# Reshaping a minibinder against a Micrococcales flavoprotein

The target was a flavoprotein domain-containing protein from Micrococcales, and the sequence used may represent a single domain. Its site combined several helices with neighboring strands and loops.

Target sequence: MRVTMVATGAVSAAHLPMYLSWLRRREAHGLERIVMTRSASQFVSPLSLRSIARVPVIQDDWESFSTADLHHVELGESSDVILVYPATVNYLMRVSLLAFDTPSVAAIATGECTTVLCPSLPPRIVAHPLYTAARQRIESVPRYRMVEPVAGESLASAAPGSVPPPLWELWPELEGMVTQP

Starting minibinder, 92 residues: GYKIELFEDDDGIIAIIEGDKDSENPVDDLIDAIKDILKKYKLDKKIDLSDKTLEKLLKSPNYMSILTIGDNVILTPFSYKDKIYIGLQVFR

Predicted complex (target, then binder):
Amino acid sequence: MRVTMVATGAVSAAHLPMYLSWLRRREAHGLERIVMTRSASQFVSPLSLRSIARVPVIQDDWESFSTADLHHVELGESSDVILVYPATVNYLMRVSLLAFDTPSVAAIATGECTTVLCPSLPPRIVAHPLYTAARQRIESVPRYRMVEPVAGESLASAAPGSVPPPLWELWPELEGMVTQP
Amino acid sequence: GYKIELFEDDDGIIAIIEGDKDSENPVDDLIDAIKDILKKYKLDKKIDLSDKTLEKLLKSPNYMSILTIGDNVILTPFSYKDKIYIGLQVFR
């Protein structure tokens, strides 16, 4: 199974080094590349993730894709799964509205591979009507899969949010989520 | 005891520290590991990190326990099976 990970700028991105270290120890794990939004770099260095995961790490902008000789159609064709982990509210809104101003959203919108979206939500957003509308738009697309977030804690914040489940719980489930052509 | 994986580049340091929940003093071991890494990179005097703050962080780790110190240090404790982990990330 060929996986492209898209990391977006939620605080849970700070856990990626540990998750990717765990993943690297698995034989034939299937991760082929990581695409990082600019905001994800607030929580983890792209160079450090490349060293840990031993896969290419590419910034989610058209210039960076051109420099890497990677077309967004090719990203969709070379992936069985595009895993967005974590997915910010902003990223989910852009997916739900076809706002593909970046290569990763364009690949999701125009490709045929399964897309697994793992929300990382600020407090109270899970019940917000505009988020519910976006979730319903996403869930109407058969190849899009939303992963139910779990409760999260932060010692630096008084308010808990909703976060993706740990990668070692999610990763074994990915093959079962793949949509057959 | 503990195990450490270190990753270093021009922009900073990432350490992944693995401890055993069943050791005699797992929290103290992890605090010592964090302090040793900070001392190795001459960051121990630049970063004001109290033992009490570390103990609070390490006694209740979960999926998203995150402590930020100033603009440049992130600590992410984590519990998985019989192990406790800390991601330590320092931006230079």

All structures were computed, and each effect on binding came from a calculated interface score rather than an experiment. Every variant was made from the working design, the best one up to that point, and compared with it.

## The central sheet and the loop leading into it

The first variant was K56M/M64Y. Binder K56, in helix 2, had no consistent target contact, while M64, in the loop before strand 3, rested against target G152 and V163. The pair came out behind in the prediction and was dropped. The variant could not be placed confidently on the target, so neither its contacts nor the responsible edit could be identified.

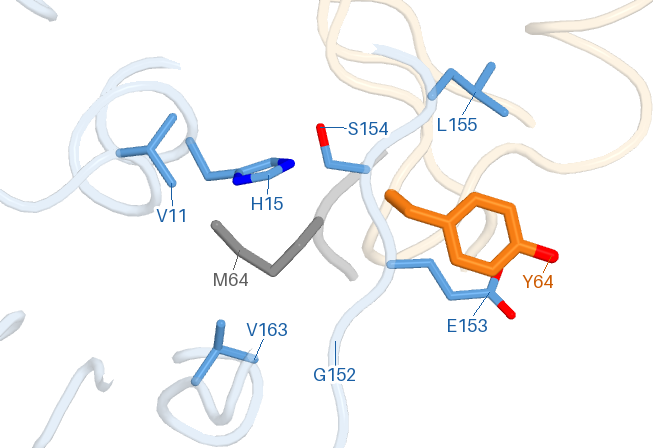
M64Y is overlaid on the earlier pose near target H15, G152 and V163, with the old side chain gray, the new one orange and target residues blue. In every panel, a dashed line is a polar contact in that particular model; a bond that most other predictions lack is treated as absent in the text.

F78M changed a strand 4 phenylalanine that lay against target M18 and W168. It was predicted to stabilize the complex greatly and entered the working design. The methionine kept both partners and added target H15 and Y19. Nearby, binder M64 reached target P166, while binder Y63 lost its contacts with target H15, V150 and P166. A flexible nonpolar chain probably fitted this uneven surface better than a rigid ring.

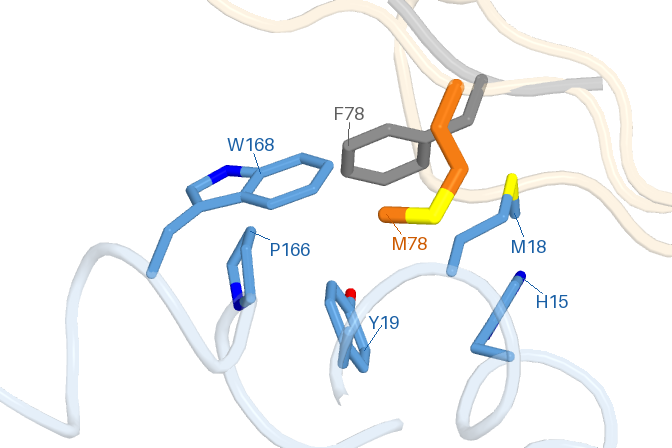
F78M is shown among target H15, M18, Y19, P166 and W168.

F7W/E18I/T76I spanned three strands. Binder F7 had touched target S51 and I52, E18 had formed a salt bridge with target R25, and T76 had met target A14 and H15. The variant was far inferior by the score and was discarded. The binder sat differently, with W7 against target W22 and R25, I76 against target H15 and M18, and I18 without a regular partner. Added bulk or the lost charge pair may have contributed, but the edits were not separated.

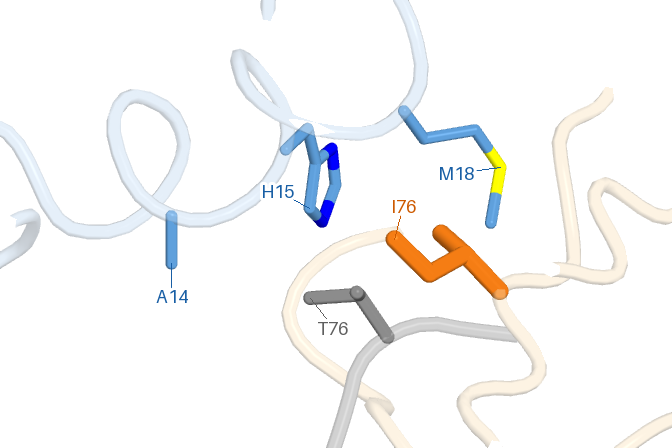
T76I is shown beside target A14, H15 and M18.

I66L altered a strand 3 residue that contacted target V11 and H15. It was predicted to be deleterious, so isoleucine stayed. Leucine met target A14 instead, the pose shifted, and binder I14 and M64 lost target P17 and P166, respectively. Leucine has the same atoms as isoleucine but branches farther from the backbone, which suggested that shape mattered here.

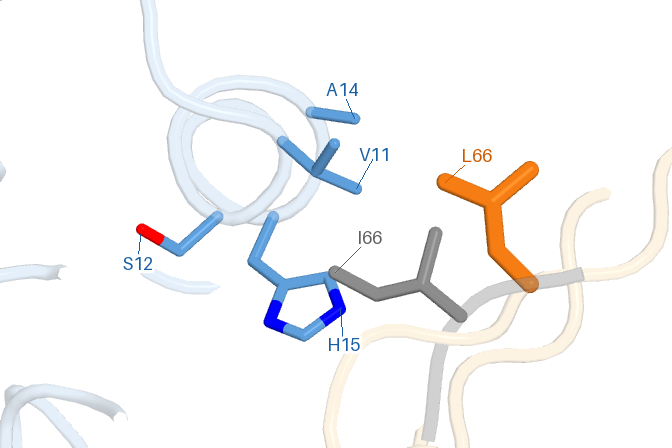
I66L is shown with target V11, S12, A14 and H15.

M78S shortened the side chain lying among target H15, M18, Y19 and W168. It came out far behind in the prediction, and methionine was retained. In a different pose, serine only grazed target Y19, P166 and W168. Together with F78M, this suggested that the position needed nonpolar reach as well as flexibility.

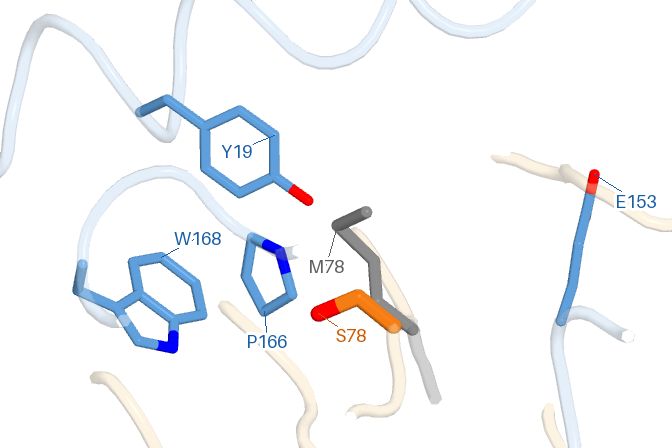
M78S appears near target Y19, P166 and W168, with the old binder laid onto the new pose.

M64G removed a side chain that now touched target H15 and P166, at a residue whose backbone hydrogen-bonded to that of target E153. It was predicted to destabilize the complex severely and was rejected. No reliable placement emerged. Glycine can still make backbone hydrogen bonds, but it probably sacrificed nonpolar contact and left the loop too mobile.

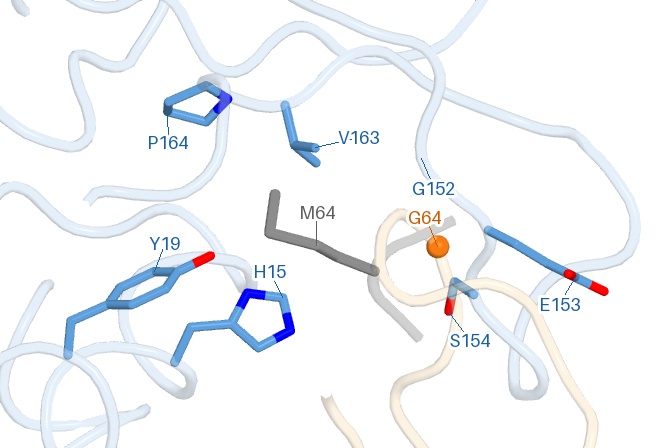
M64G is overlaid on the earlier pose near target H15, E153 and V163.

## Strands facing the target's helices

K3Y replaced a strand 1 lysine with no persistent target contact. It was superior by the score and was carried forward. Tyrosine had no persistent partner in this model either, so the contacts did not explain the gain.

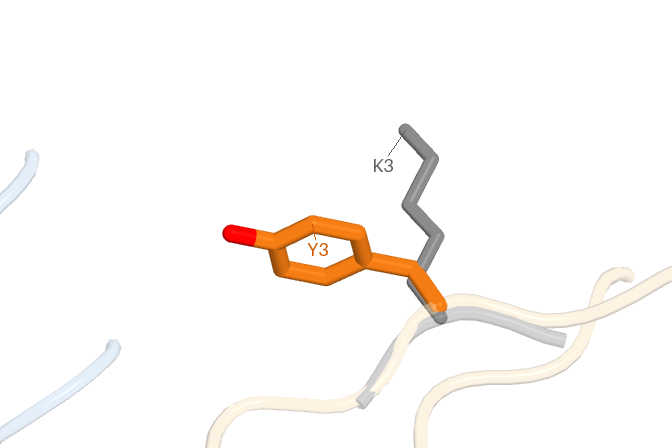
K3Y is shown with no target residue close enough to be drawn.

In I16K/S65A, the old strand 2 isoleucine had rested on target P17 and M18, while the strand 3 serine had brushed target H15 and E153. The pair was predicted to be deleterious and was set aside. The binder adopted another pose, with K16 against target W22 and W168 and A65 just reaching target H15. A charge may have been unwelcome on the original nonpolar patch, although S65A could also have mattered.

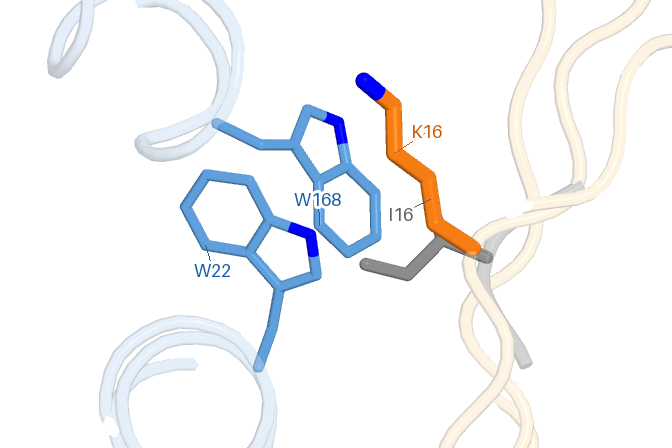
I16K appears beside target W22 and W168, with the old binder laid onto the new pose.

P77A/Y85M changed a strand 4 proline without a regular target partner and a strand 5 tyrosine that skimmed target M18 and R25. It came out ahead in the prediction and became the working design. Binder M85 settled against target M18 and W168, while A77 remained out of steady contact. Binder K56 gained target L155, although binder E5, I16 and N62 lost contacts with target R25, M18 and E153, respectively. Methionine may have improved the nonpolar fit, or alanine may have steadied the strand by supplying the backbone NH that proline lacks.

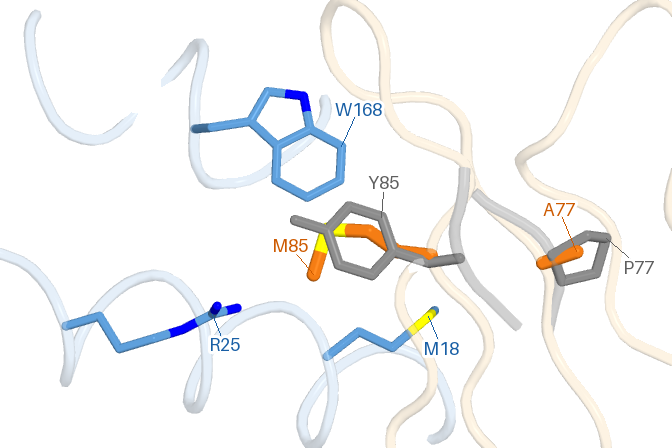
Y85M and P77A are shown with target M18, R25 and W168.

Next came I16N/K56F/T68F. Binder I16 had contacted target P17, S21 and I52, K56 had leaned on target L155, and T68 had lightly touched target A156. The combination was predicted to be roughly neutral and was not kept. N16 met target P17 and M18 and hydrogen-bonded to the proline's backbone, F56 kept target L155, and F68 reached target V11 and F43. Elsewhere, binder Y63 and I66 gained contacts while I74 and Y80 lost some. Gains and losses may have cancelled, so asparagine was not shown to be harmless alone.

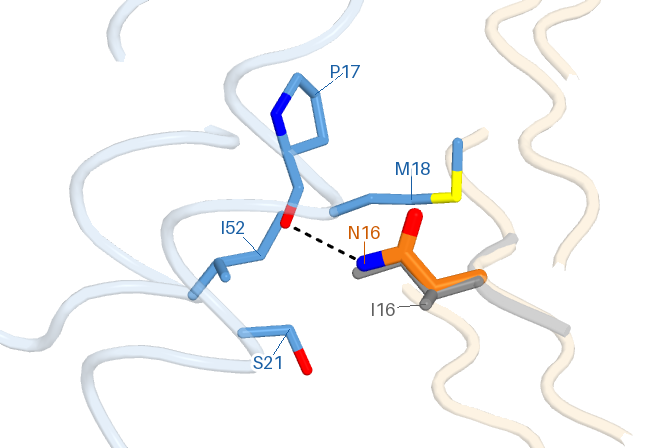
I16N is shown with target P17, M18, S21 and I52.

D9N removed the charge from a strand 1 residue lying against target L47. It was predicted to be beneficial and was adopted. Asparagine kept that contact and hydrogen-bonded to target S48, while binder D11 gained contact with target S45 and L47, including a hydrogen bond to the serine. Unlike aspartate, an amide can donate hydrogen bonds, and losing a charge near D11 may also have helped that loop settle.

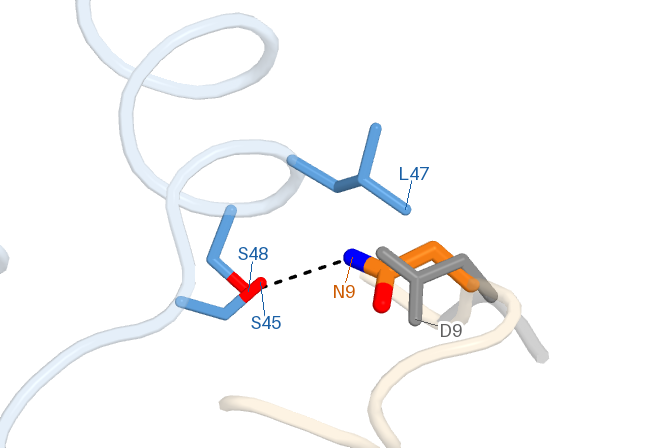
D9N is shown beside target S45, L47 and S48.

## The nonpolar center and its borders

I16W/M64A/Y80F altered three contacting residues. Binder I16 had met target P17, S21 and I52, and M64 had met target V150, V163 and P166. Y80 had touched target W22 and W168, hydrogen-bonding to the former. The variant was far inferior by the score and was dropped. W16 kept its partners and added target M18, but A64 made only glancing contacts and F80 retained only target W168. Binder I14 also lost target I52. A penalty for shortening residue 64 would agree with M64G, though the bulky tryptophan or the missing hydroxyl could share the blame.

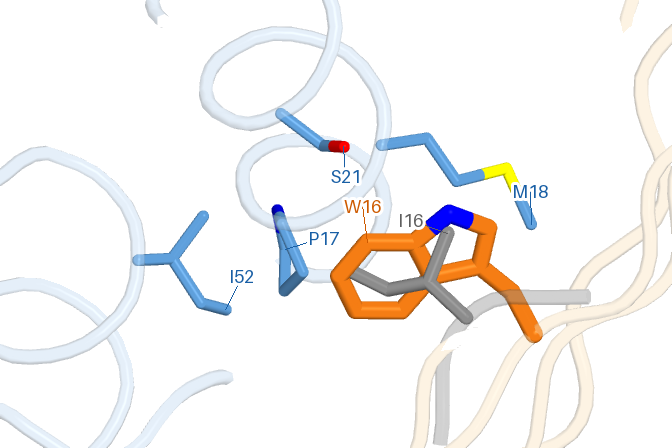
I16W is shown against target P17, M18, S21 and I52.

I66V trimmed the residue that touched target V11 and H15 and paired its backbone with target E153 and L155. It came out about level in the prediction, and the working design kept isoleucine. Valine preserved the side-chain contacts, and its backbone bonded to target S154 and L155. Valine and isoleucine both branch at the first side-chain carbon, a shape suited to strands, which may explain why valine was tolerated and leucine was not.

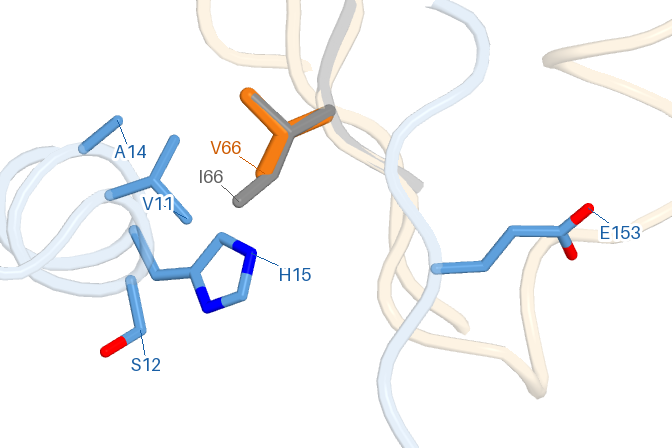
I66V is shown near target V11, H15 and E153.

Before F7Y/I14T/Y63N, binder F7 lay against target S51 and I52, I14 touched target P17, S48 and I52, and Y63 had no lasting partner. The trio was predicted to stabilize the complex and was carried forward. Each new residue made a hydrogen bond: Y7 to target R24, T14 to target S48, and N63 to target E153. Y7 kept the ring's contacts, T14 still touched target P17, and binder M64 gained a backbone hydrogen bond to target H15. Adding polar partners while preserving much of the packing probably helped, but no single edit could be credited.

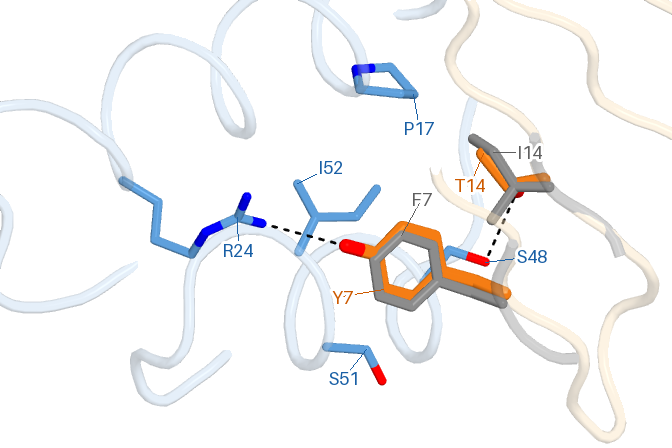
I14T and F7Y are shown with target P17, R24, S48, S51 and I52.

## Around the target's arginines

E18S replaced the strand 2 glutamate that formed a salt bridge with target R25. It was about equal by the score and was not adopted. Serine found no steady partner. Meanwhile, binder N63 traded target E153 for V163 and P164, M64 rearranged its contacts, and Y3 lost a contact it had by now made with target R25. The salt bridge may have contributed little, as is common for exposed charge pairs, or the loop changes may have compensated.

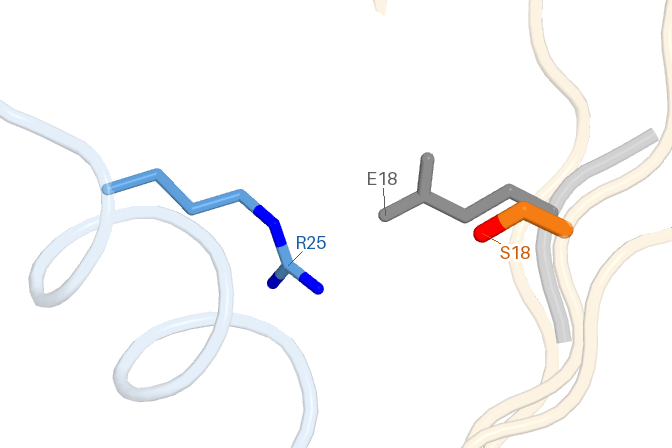
E18S is shown beside target R25.

In Y3E/E5L/Q89R, binder Y3 had leaned on target R25, and E5 had made a hydrogen bond to target S21 and a salt bridge with R24. Q89 had touched target V44 and hydrogen-bonded to the backbone of target F43. The variant was predicted to be strongly deleterious and was rejected. E3 had no regular contact, L5 only brushed target S21 and R25, and R89 lay against target S45. Binder Y7 also lost its bond to target R24, and F91 lost target V44. Removing several matched polar interactions together was the likely cost.

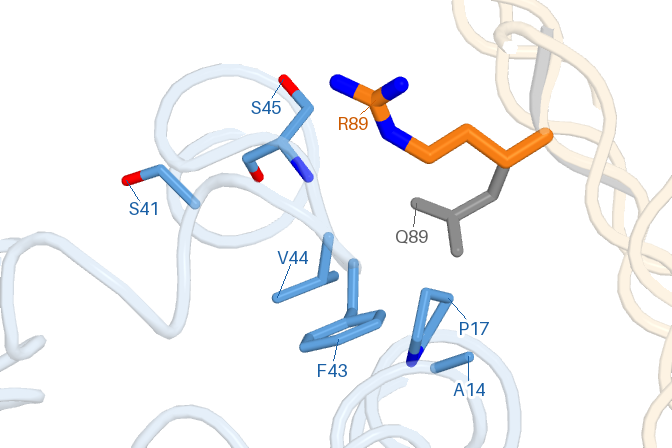
Q89R is shown near target F43, V44 and S45.

## The interface as a whole

The best design was the one produced by F7Y/I14T/Y63N. It carried K3Y/F7Y/D9N/I14T/Y63N/P77A/F78M/Y85M and came out far ahead of the start in the prediction, with a confidently modelled interface.

Final sequence: GYYIELYENDDGITAIIEGDKDSENPVDDLIDAIKDILKKYKLDKKIDLSDKTLEKLLKSPNNMSILTIGDNVILTAMSYKDKIMIGLQVFR

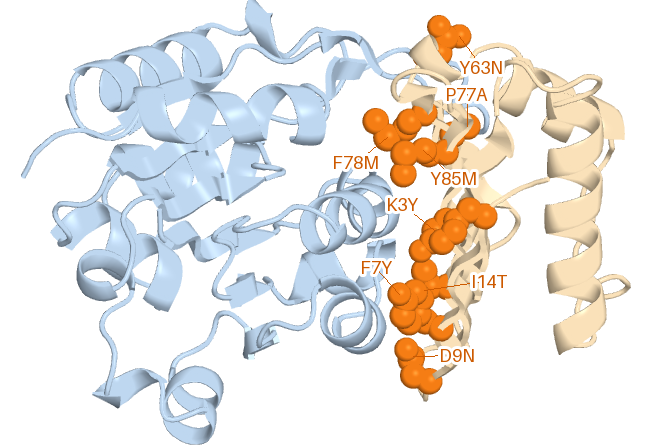
The final complex is shown with the target pale blue, the binder pale orange and side chains that differ from the start as orange spheres.

The predictions favored flexible nonpolar side chains over the target surface around H15, M18, P166 and W168. Methionine at binder position 78 had the clearest support, outperforming both phenylalanine and serine. Every variant that replaced M64 fell behind, while M85 was supported only as part of a pair. Position 66 suited isoleucine or valine, with its backbone paired to the target around L155. Isoleucine remained a sound choice at 16, although it was never edited alone.

Around that center, the predictions favored side chains with hydrogen-bond partners: asparagine at binder position 9 and, as a group, Y7, T14 and N63. Tyrosine was preferred to lysine at 3. Binder E5, Y80 and Q89 appeared worth preserving, on evidence from combined edits, whereas E18 was replaceable by serine. The changes to avoid were very small residues at 64 or 78, leucine at 66 and, less certainly, a charge at 16 or the joint loss of polar contacts to target S21, R24 and the F43 backbone.